Biochemist: How does a binder grip a surface where acidic side chains sit among exposed hydrophobic ones? Covering the greasy parts risks stripping water from the charges. That is the problem on this CheY-like receiver domain from Ohtaekwangia koreensis.

The target sequence: MSMDKKTILVVDDESINHFIYEKLLNTIGWSNKVYSAYSGSEALEIVKDHCRGLVSMPDLILLDLHMPRMNGFDFIREFKALDCLEGKQDRVVIAVVSSSLDPAEHEKARSLGARHIFSKPLSSDQLESLAEIEFN

The starting nanobody: QVQLQESGGGLVQPGGSLRLSCAASGFTFSSYLMRWYRQAPGEEREFVAFIDPDGGRTNYADSVKGRFTISRDNGKNTLYLQMNSLKPEDTAVYFCVAHAPWERMSWGQGTQVTVSS

Co-folded model of the target and the binder:
């Protein structure tokens, strides 16, 4: 499985969802490098840390849409606009994991560049399938 | 609960030196990535330096390379920033920042460094 050494950025304002992701990765047995962000602003700072040579570029971003101040849509827009990534944003897989059932929100996320949209909670089958599609 | 307390700031002449400290408590210090950021009045926060949990890898903003040295003492739960050859443009509030896997970023309250002739 080519996902085994990928860097994952998890963006969600609720600690329970970070716990769920931790258990999910442990259950699958992947040993990824993971960075957690509890807001869009915090996530953007982690991405900027890559520009500064601090952390590996995320290969996958697991992104919640509904967060205070900088929501997931705002995050995608800001991420795509970062000049310091030198156009490499397309190498990063954005997967939205959302409680929303609104097709208009899903389409908006897709039009901004989300390649996958899942309902919460993300399953092991969904994550393994994503990895096969994007990283094999 | 993560607690970070910066100290060592002050007024210094251009060309001078200061050593900043950040005392950490409420977490396993040796497991955390540690950073220094700074913020000048009216400016956004700016990355200064990075050190990984065991001190094996460091990195610096271009503006401070060769002048600043980040270090840590995991036995004393303390992060350091040695600042040499200080310039007026180094004037800022300096923040200690801690981040571990699955945890939110934690910021100290900051310590003021003023470089003035």
């Amino acid at each position: 499985m080519s996902m085994d050494k990928k860097t994952i950025l998890v963006v969600d304002d609720e600690s329970i969802n970070h716990f769920i992701y931790e258990k999910l990765l442990n259950t699958i047995g992947w040993s990824n490098k993971v960075y957690s962000a509890y807001s869009g602003s915090e996530a953007l700072e982690i991405v900027k840390d890559h520009c500064r040579g601090l952390v590996s570029m995320p290969d996958l971003i697991l992104l919640d849409l509904h967060m205070p101040r900088m929501n997931g849509f705002d995050f995608i827009r800001e991420f795509k606009a970062l000049d310091c990534l030198e156009g490499k944003q397309d190498r990063v897989v954005i997967a939205v994991v959302s409680s929303s059932l609104d097709p208009a929100e899903h389409e908006k996320a897709r039009s901004l560049g989300a390649r996958h949209i899942f309902s919460k909670p993300l399953s092991s089958d969904q994550l393994e399938s994503l990895a096969e599609i994007e990283f094999n | 609960q993560v607690q970070l307390q910066e100290s060592g700031g002050g007024l210094v002449q251009p060309g001078g030196s200061l050593r900043l400290s950040c005392a950490a408590s409420g977490f396993t210090f040796s497991s955390y990535l540690m950073r220094w950021y700074r913020q000048a009045p009216g400016e956004e926060r700016e990355f200064v330096a990075f050190i990984d949990p065991d001190g094996g890898r460091t990195n610096y903003a271009d503006s401070v390379k060769g002048r600043f040295t980040i270090s840590r003492d995991n036995g004393k739960n303390t992060l350091y920033l040695q600042m040499n050859s200080l310039k007026p443009e180094d004037t800022a509030v300096y923040f200690c920042v801690a981040h571990a896997p699955w945890e939110r970023m934690s910021w100290g309250q900051g310590t003021q460094v003023t470089v003035s002739s």

Structural biologist: The structures and outcomes here all come from computation, and none is a measurement. Numbering is sequential along each chain, with no antibody scheme. The target offers helical Glu42, Glu45, Ile46, Asp49 and Arg52, a strand carrying Tyr35 and Ser36, and loop residues Tyr38 and Leu54. Each mutant is built on the incumbent, the best design so far, and compared with it.

Biochemist: What happens with R35Q/F50L/N59E, across CDR1 and CDR2?

Structural biologist: It ranks lower. In the starting binder, Arg35 forms a salt bridge with the target's Asp49, Phe50 and Asn59 rest on Leu54, and Asn59 hydrogen-bonds to the Arg52 backbone. Glutamine cannot keep that charge pair, a possible cost, but the mutant has no reliable placement to inspect.

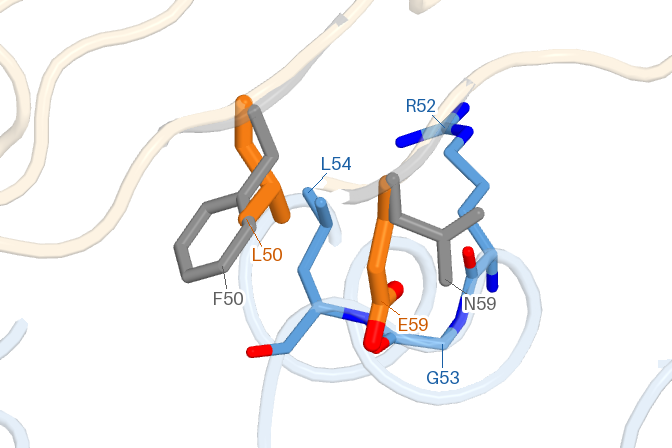
N59E and F50L laid onto the earlier pose near Arg52 and Leu54, with old side chains gray, new ones orange and target residues blue. The close-ups each come from a single predicted structure, whose polar contacts are dashed; the description keeps to bonds found in a majority of the models.

Biochemist: And N59Q/H99F?

Structural biologist: This mutant underperforms in silico, and its docking is uncertain. The binder's His99, in CDR3, touches the target's Ile46 and hydrogen-bonds to the Ser36 backbone. Phenylalanine cannot make that bond, and the longer glutamine may overshoot the Arg52 backbone.

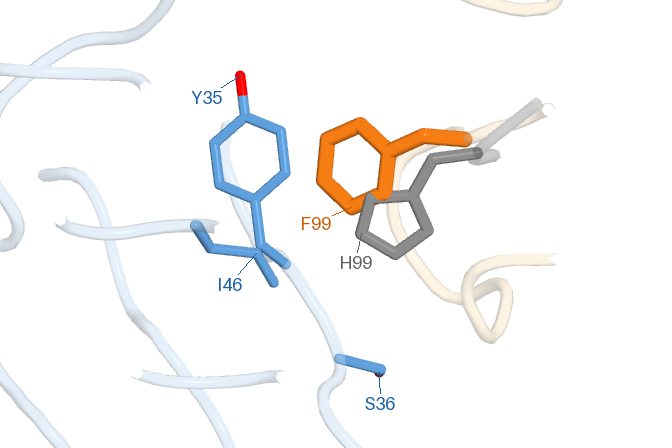
H99F beside the target's Tyr35, Ser36 and Ile46.

Biochemist: What about E103L/M105Y, both in CDR3?

Structural biologist: By the model, it is less likely to bind. The binder's Glu103 only grazes the target's Ser36 and Tyr38, while Met105 lies against Glu42 and bonds to it through the backbone. Tyrosine could keep a backbone bond, and without a dependable pose the loss is unexplained.

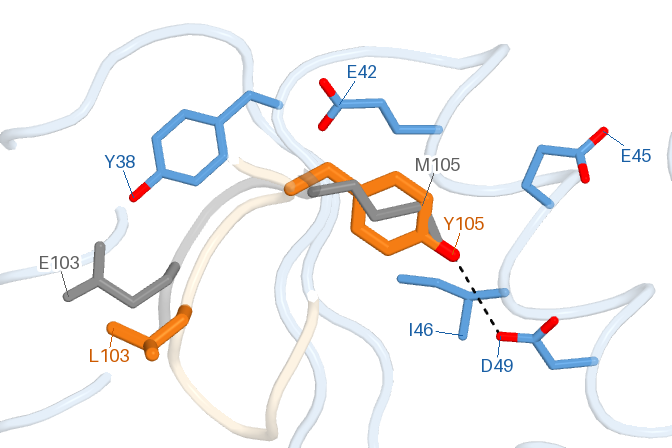
M105Y and E103L near the target's Tyr38, Glu42, Glu45 and Ile46.

Biochemist: How does L33D/M105F fare?

Structural biologist: It ranks higher and becomes the incumbent. Phe105 keeps the backbone bond and packing at the target's Glu42 and also reaches Glu45 and Ile46. A flat ring plausibly suits the isoleucine and the glutamates' hydrocarbon stems. Leu33, in CDR1, only brushed the target's Tyr35, and Asp33 has no lasting contact, though either substitution could contribute.

Elsewhere, the binder's Pro101 gains a backbone-to-backbone bond with Ser36 as His99 loses its own, and Arg57 meets Leu54 as Phe47 leaves it. The binder's Arg35 now sits near the like-charged Arg52.

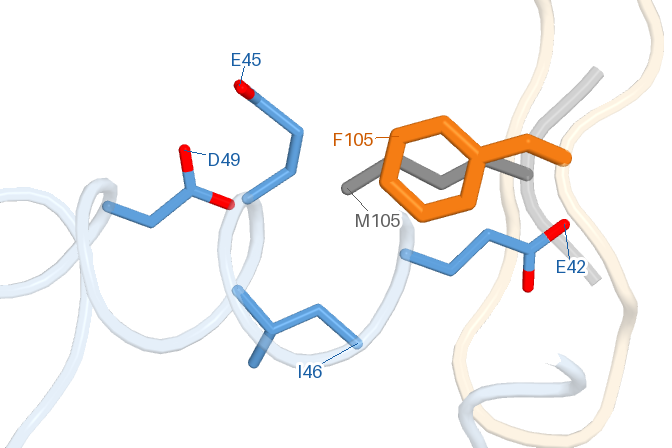
M105F beside the target's Glu42, Glu45, Ile46 and Asp49.

Biochemist: What does F50P/F105K do?

Structural biologist: It ranks far lower, with no trustworthy pose. Lysine might seem a match for the target's glutamates, but it probably covers Ile46 less well than the ring. Proline removes the aromatic contact with Leu54 and may distort the binder's strand.

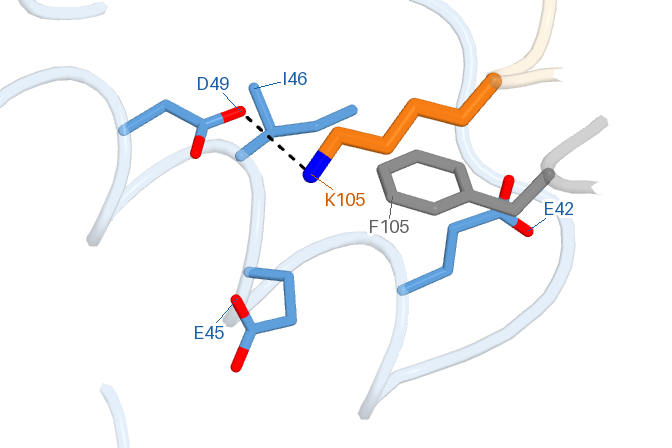
F105K near the target's Glu42, Glu45, Ile46 and Asp49.

Biochemist: And F50S/P101M/F105Y?

Structural biologist: That underperforms badly in silico, and the docking is unresolved. Serine offers the target's Leu54 little hydrophobic surface, methionine may loosen the backbone that pairs with Ser36, and tyrosine adds a hydroxyl to the ring that lay against Ile46. I cannot separate these effects.

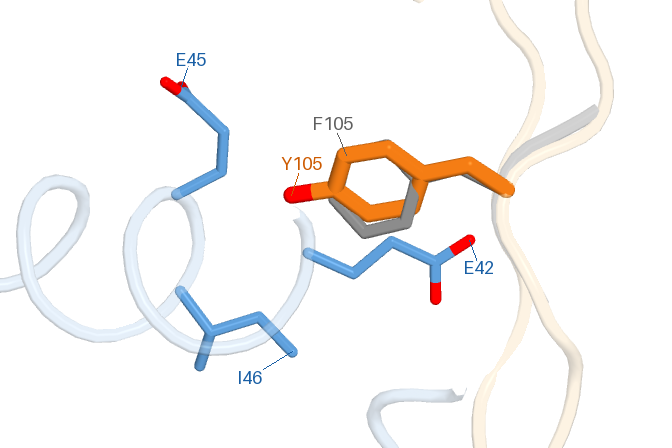
F105Y laid onto the earlier pose beside the target's Glu42, Glu45 and Ile46.

Biochemist: Suppose only CDR2 changes, with F50G/R57T?

Structural biologist: The mutant ranks lower. Both original side chains touch the target's Leu54, and Arg57 also hydrogen-bonds to the Gly53 backbone. Shrinking both may leave the leucine uncovered, although no firm pose confirms it.

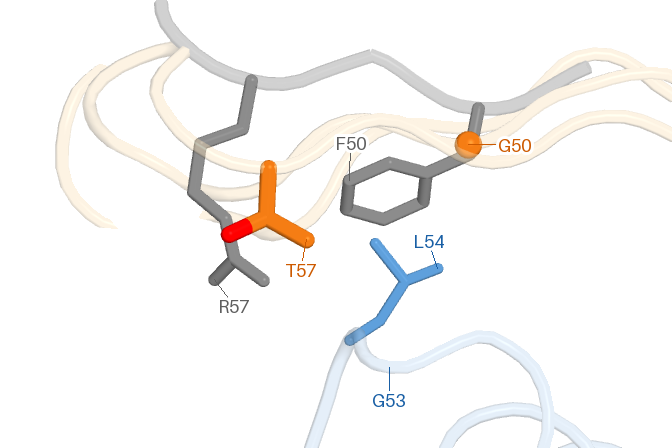
R57T and F50G near the target's Gly53 and Leu54.

Biochemist: What about H99F/E103L?

Structural biologist: The model finds it far less likely to bind and cannot place it securely. In the incumbent, His99 just skims the target's Ser36 and Ile46, and Glu103 skims Ser36 and Tyr38. Such light contacts do not explain the drop. Perhaps two added hydrophobic groups alter how CDR3 folds.

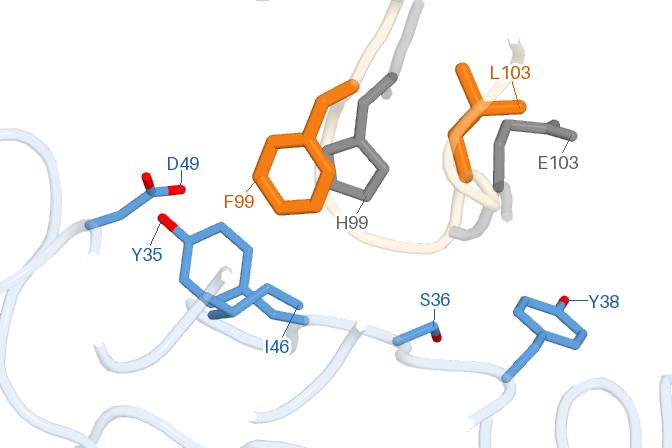
H99F and E103L near the target's Ser36, Tyr38 and Ile46.

Biochemist: How about R57I/R104K/F105A?

Structural biologist: It ranks much lower, without a credible pose. Isoleucine has no side-chain donor for the target's Gly53, and alanine removes the ring from Ile46. Lysine keeps the charge of the binder's Arg104 but lacks its flat guanidinium, which may suit packing on Tyr38.

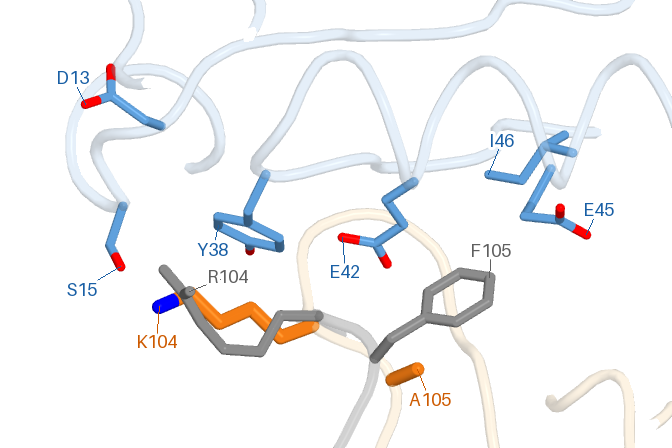
R104K and F105A near the target's Tyr38, Glu42 and Ile46.

Biochemist: And N59T/F105D?

Structural biologist: In silico it underperforms by a wide margin. The pose is uncertain, but aspartate would bring negative charge toward the target's Glu42 and Glu45, where repulsion seems likely. Branched threonine may also miss the bond Asn59 makes to the Arg52 backbone.

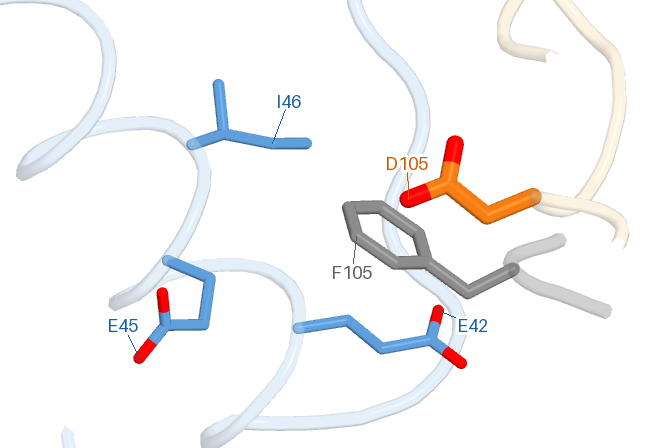
F105D beside the target's Glu42, Glu45 and Ile46.

Biochemist: What comes of R35L/R104H?

Structural biologist: It is much less likely to bind, by the model, which settles on no pose. Leucine would relieve the binder's like-charge approach to Arg52 but forfeit the Asp49 salt bridge, and histidine shortens the reach toward Tyr38. Removing two positive charges opposite an acidic surface is plausibly costly.

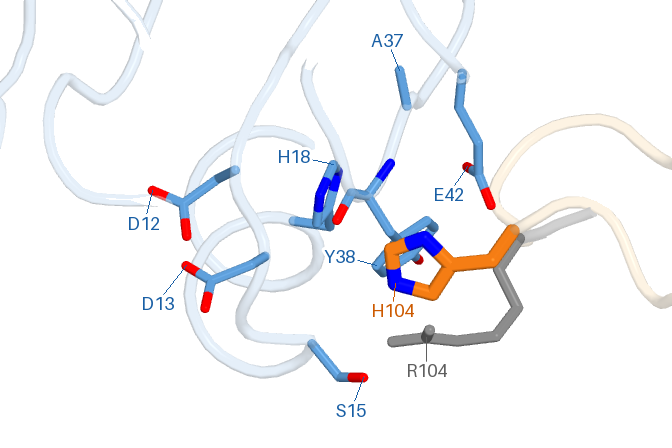
R104H laid onto the earlier pose near the target's Asp13, Ser15, Tyr38 and Glu42.

Biochemist: What about F50G/N59D?

Structural biologist: This ranks far lower and has no convincing placement. Aspartate might appear to complement the target's Arg52, but the incumbent's hydrogen bond goes to that residue's backbone, and a carboxylate cannot donate as an amide can. Glycine also strips away packing on Leu54.

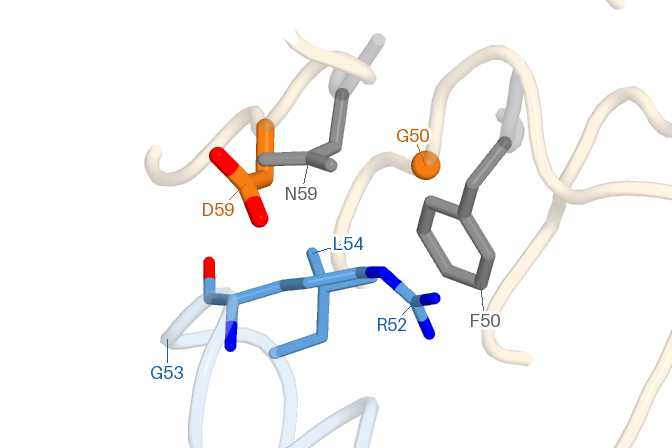
N59D and F50G near the target's Arg52, Gly53 and Leu54.

Biochemist: And R104A/F105T?

Structural biologist: It underperforms heavily in silico, with the docking in doubt. These neighbouring CDR3 side chains cover the target's Tyr38, Glu42, Glu45 and Ile46. Two small replacements probably leave much of that surface bare.

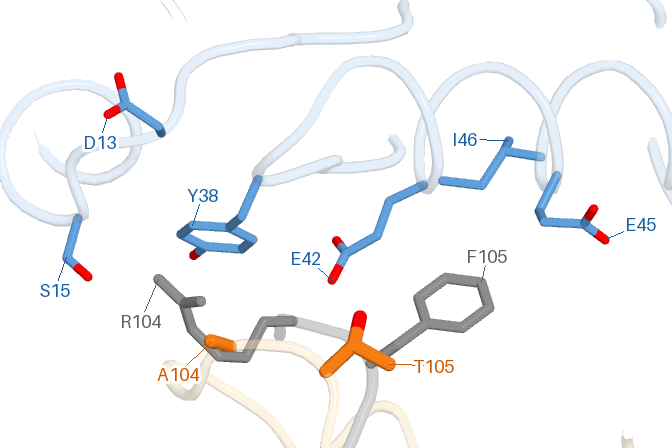
F105T and R104A laid onto the earlier pose near the target's Tyr38, Glu42 and Ile46.

Biochemist: How does R57K/E103D compare?

Structural biologist: It ranks far higher, and both substitutions pass into the incumbent. Like arginine, Lys57 bonds to the target's Gly53 backbone and touches Leu54. Asp103 grazes Ser36 and Tyr38 as glutamate did. The binder's Trp102 actually loses packing on Glu22 and Val34 and its backbone bond to Tyr38. Both charges are conserved, but the contacts do not account for the gain.

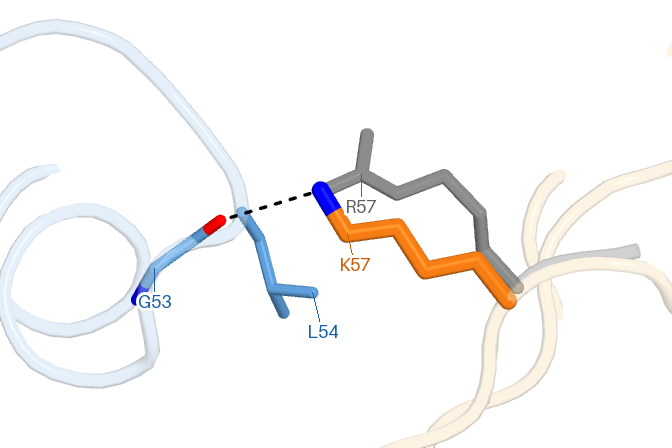
R57K beside the target's Gly53 and Leu54.

Biochemist: What happens with R35Y/K57G/F105R?

Structural biologist: By the model, binding is far less likely, and no pose is dependable. The binder gives up its salt bridge to Asp49, the side chain that reaches Gly53, and the ring on Ile46. Any attraction between Arg105 and the target's glutamates apparently fails to compensate.

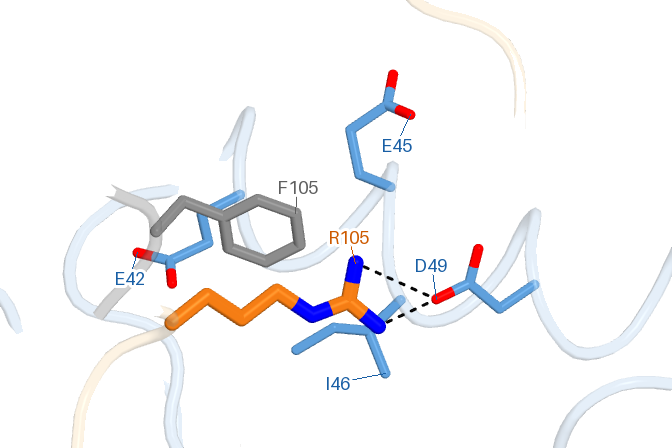
F105R near the target's Glu42, Glu45, Ile46 and Asp49.

Biochemist: And S31D/F50V/T58I?

Structural biologist: This outperforms the incumbent in silico and replaces it. Val50 still packs on the target's Leu54, so an aromatic ring is not required there. Position 31 in CDR1 and position 58 in CDR2 make no persistent target contact before or after. The binder's Lys57 lets go of Gly53 and Leu54, Asn59 trades Leu54 for packing on Arg52, and Asp33 approaches the like-charged Asp49. Nothing in that clearly explains the improvement or singles out one substitution.

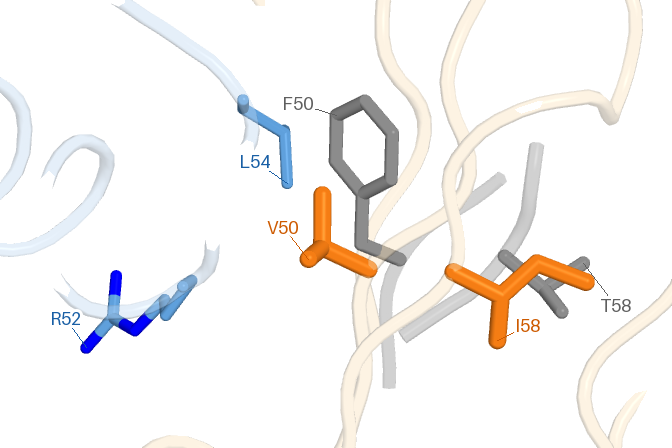
F50V and T58I near the target's Arg52 and Leu54.

Biochemist: What does D33W/V50G do?

Structural biologist: It ranks far lower, despite new contacts. Trp33 removes the like-charge pairing with the target's Asp49, packs on Tyr35 and Val55, and bonds to the Leu54 backbone. The binder's Lys57 regains Leu54, His99 bonds to Ser36 again, and Trp102 touches Tyr21. However, Gly50 scarcely reaches Leu54, and Pro101 loses its backbone pairing with Ser36. Those losses may outweigh the additions.

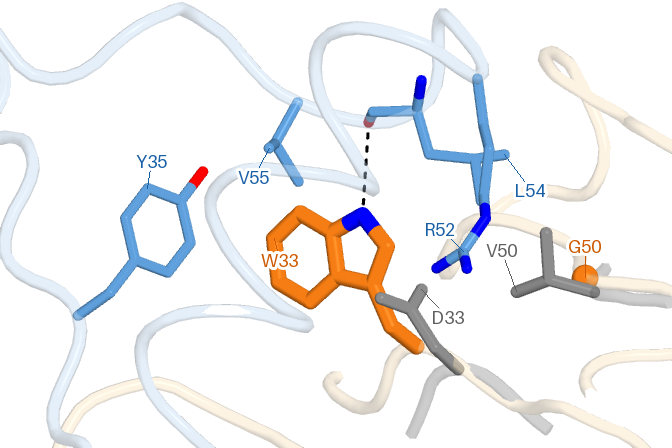
D33W and V50G near the target's Tyr35, Leu54 and Val55.

Biochemist: And D33N/R104Q?

Structural biologist: It underperforms sharply in silico. Asn33 removes the charge near the target's Asp49 and only brushes Leu54. Gln104 still packs on Tyr38 but lacks the hydrogen bond to Ser15 that the incumbent's Arg104 makes. Losing that bond and the positive charge could be the cost, though the substitution at 33 may share the blame.

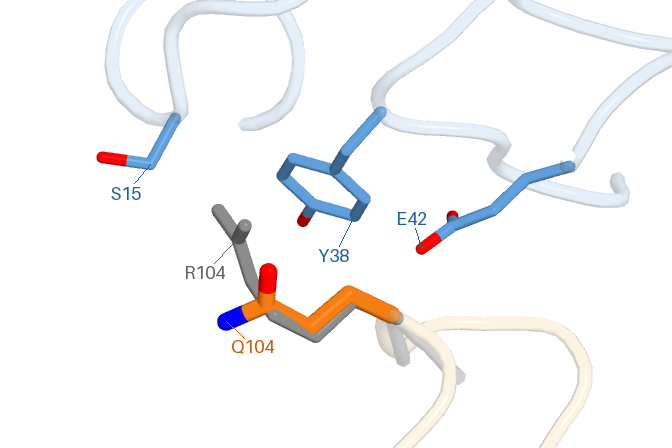
R104Q beside the target's Ser15, Tyr38 and Glu42.

Biochemist: Which design comes out best overall?

Structural biologist: The one carrying S31D/L33D/F50V/R57K/T58I/E103D/M105F. It ranks far higher than the start, and its interface is predicted with confidence.

Its sequence: QVQLQESGGGLVQPGGSLRLSCAASGFTFSDYDMRWYRQAPGEEREFVAVIDPDGGKINYADSVKGRFTISRDNGKNTLYLQMNSLKPEDTAVYFCVAHAPWDRFSWGQGTQVTVSS

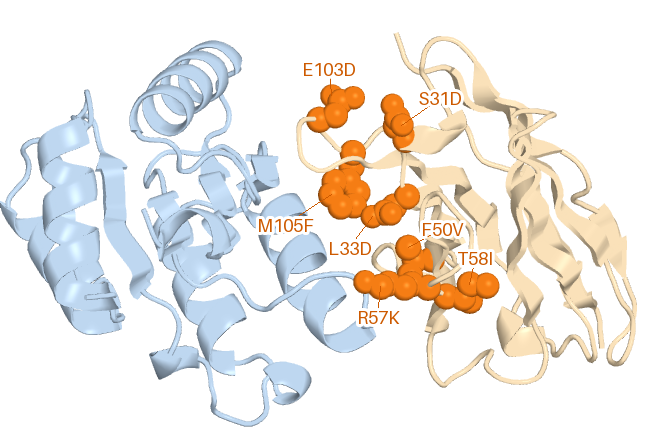
The final complex, with the target pale blue, the binder pale orange and side chains that differ from the start as orange spheres.

Biochemist: So what does this target want from a binder?

Structural biologist: The predictions favor phenylalanine at binder position 105, spread over the target's Glu42, Glu45 and Ile46, with His99 also against Ile46. They favor Arg104 reaching Tyr38 and Ser15, and Pro101 packing on Tyr35 while pairing backbones with Ser36. Among the acids, the binder's Arg35 pairs with Asp49, and its framework Tyr37 hydrogen-bonds to Glu45. Nearby, a compact hydrophobic Val50 meets Leu54, while Phe47 and Asn59 rest on Arg52.

They disfavor mutants with charged, small or hydroxyl-bearing residues at 105, glycine, serine or proline at 50, or replacements for Arg35, Asn59 or Arg104. Neither mutant that removes Asp33 ranks higher, despite its acidic neighbour, and hydrophobic replacements at 99 and 103 also fare poorly. Every mutant combines substitutions, so these preferences are inferred from patterns, with no single position tested alone.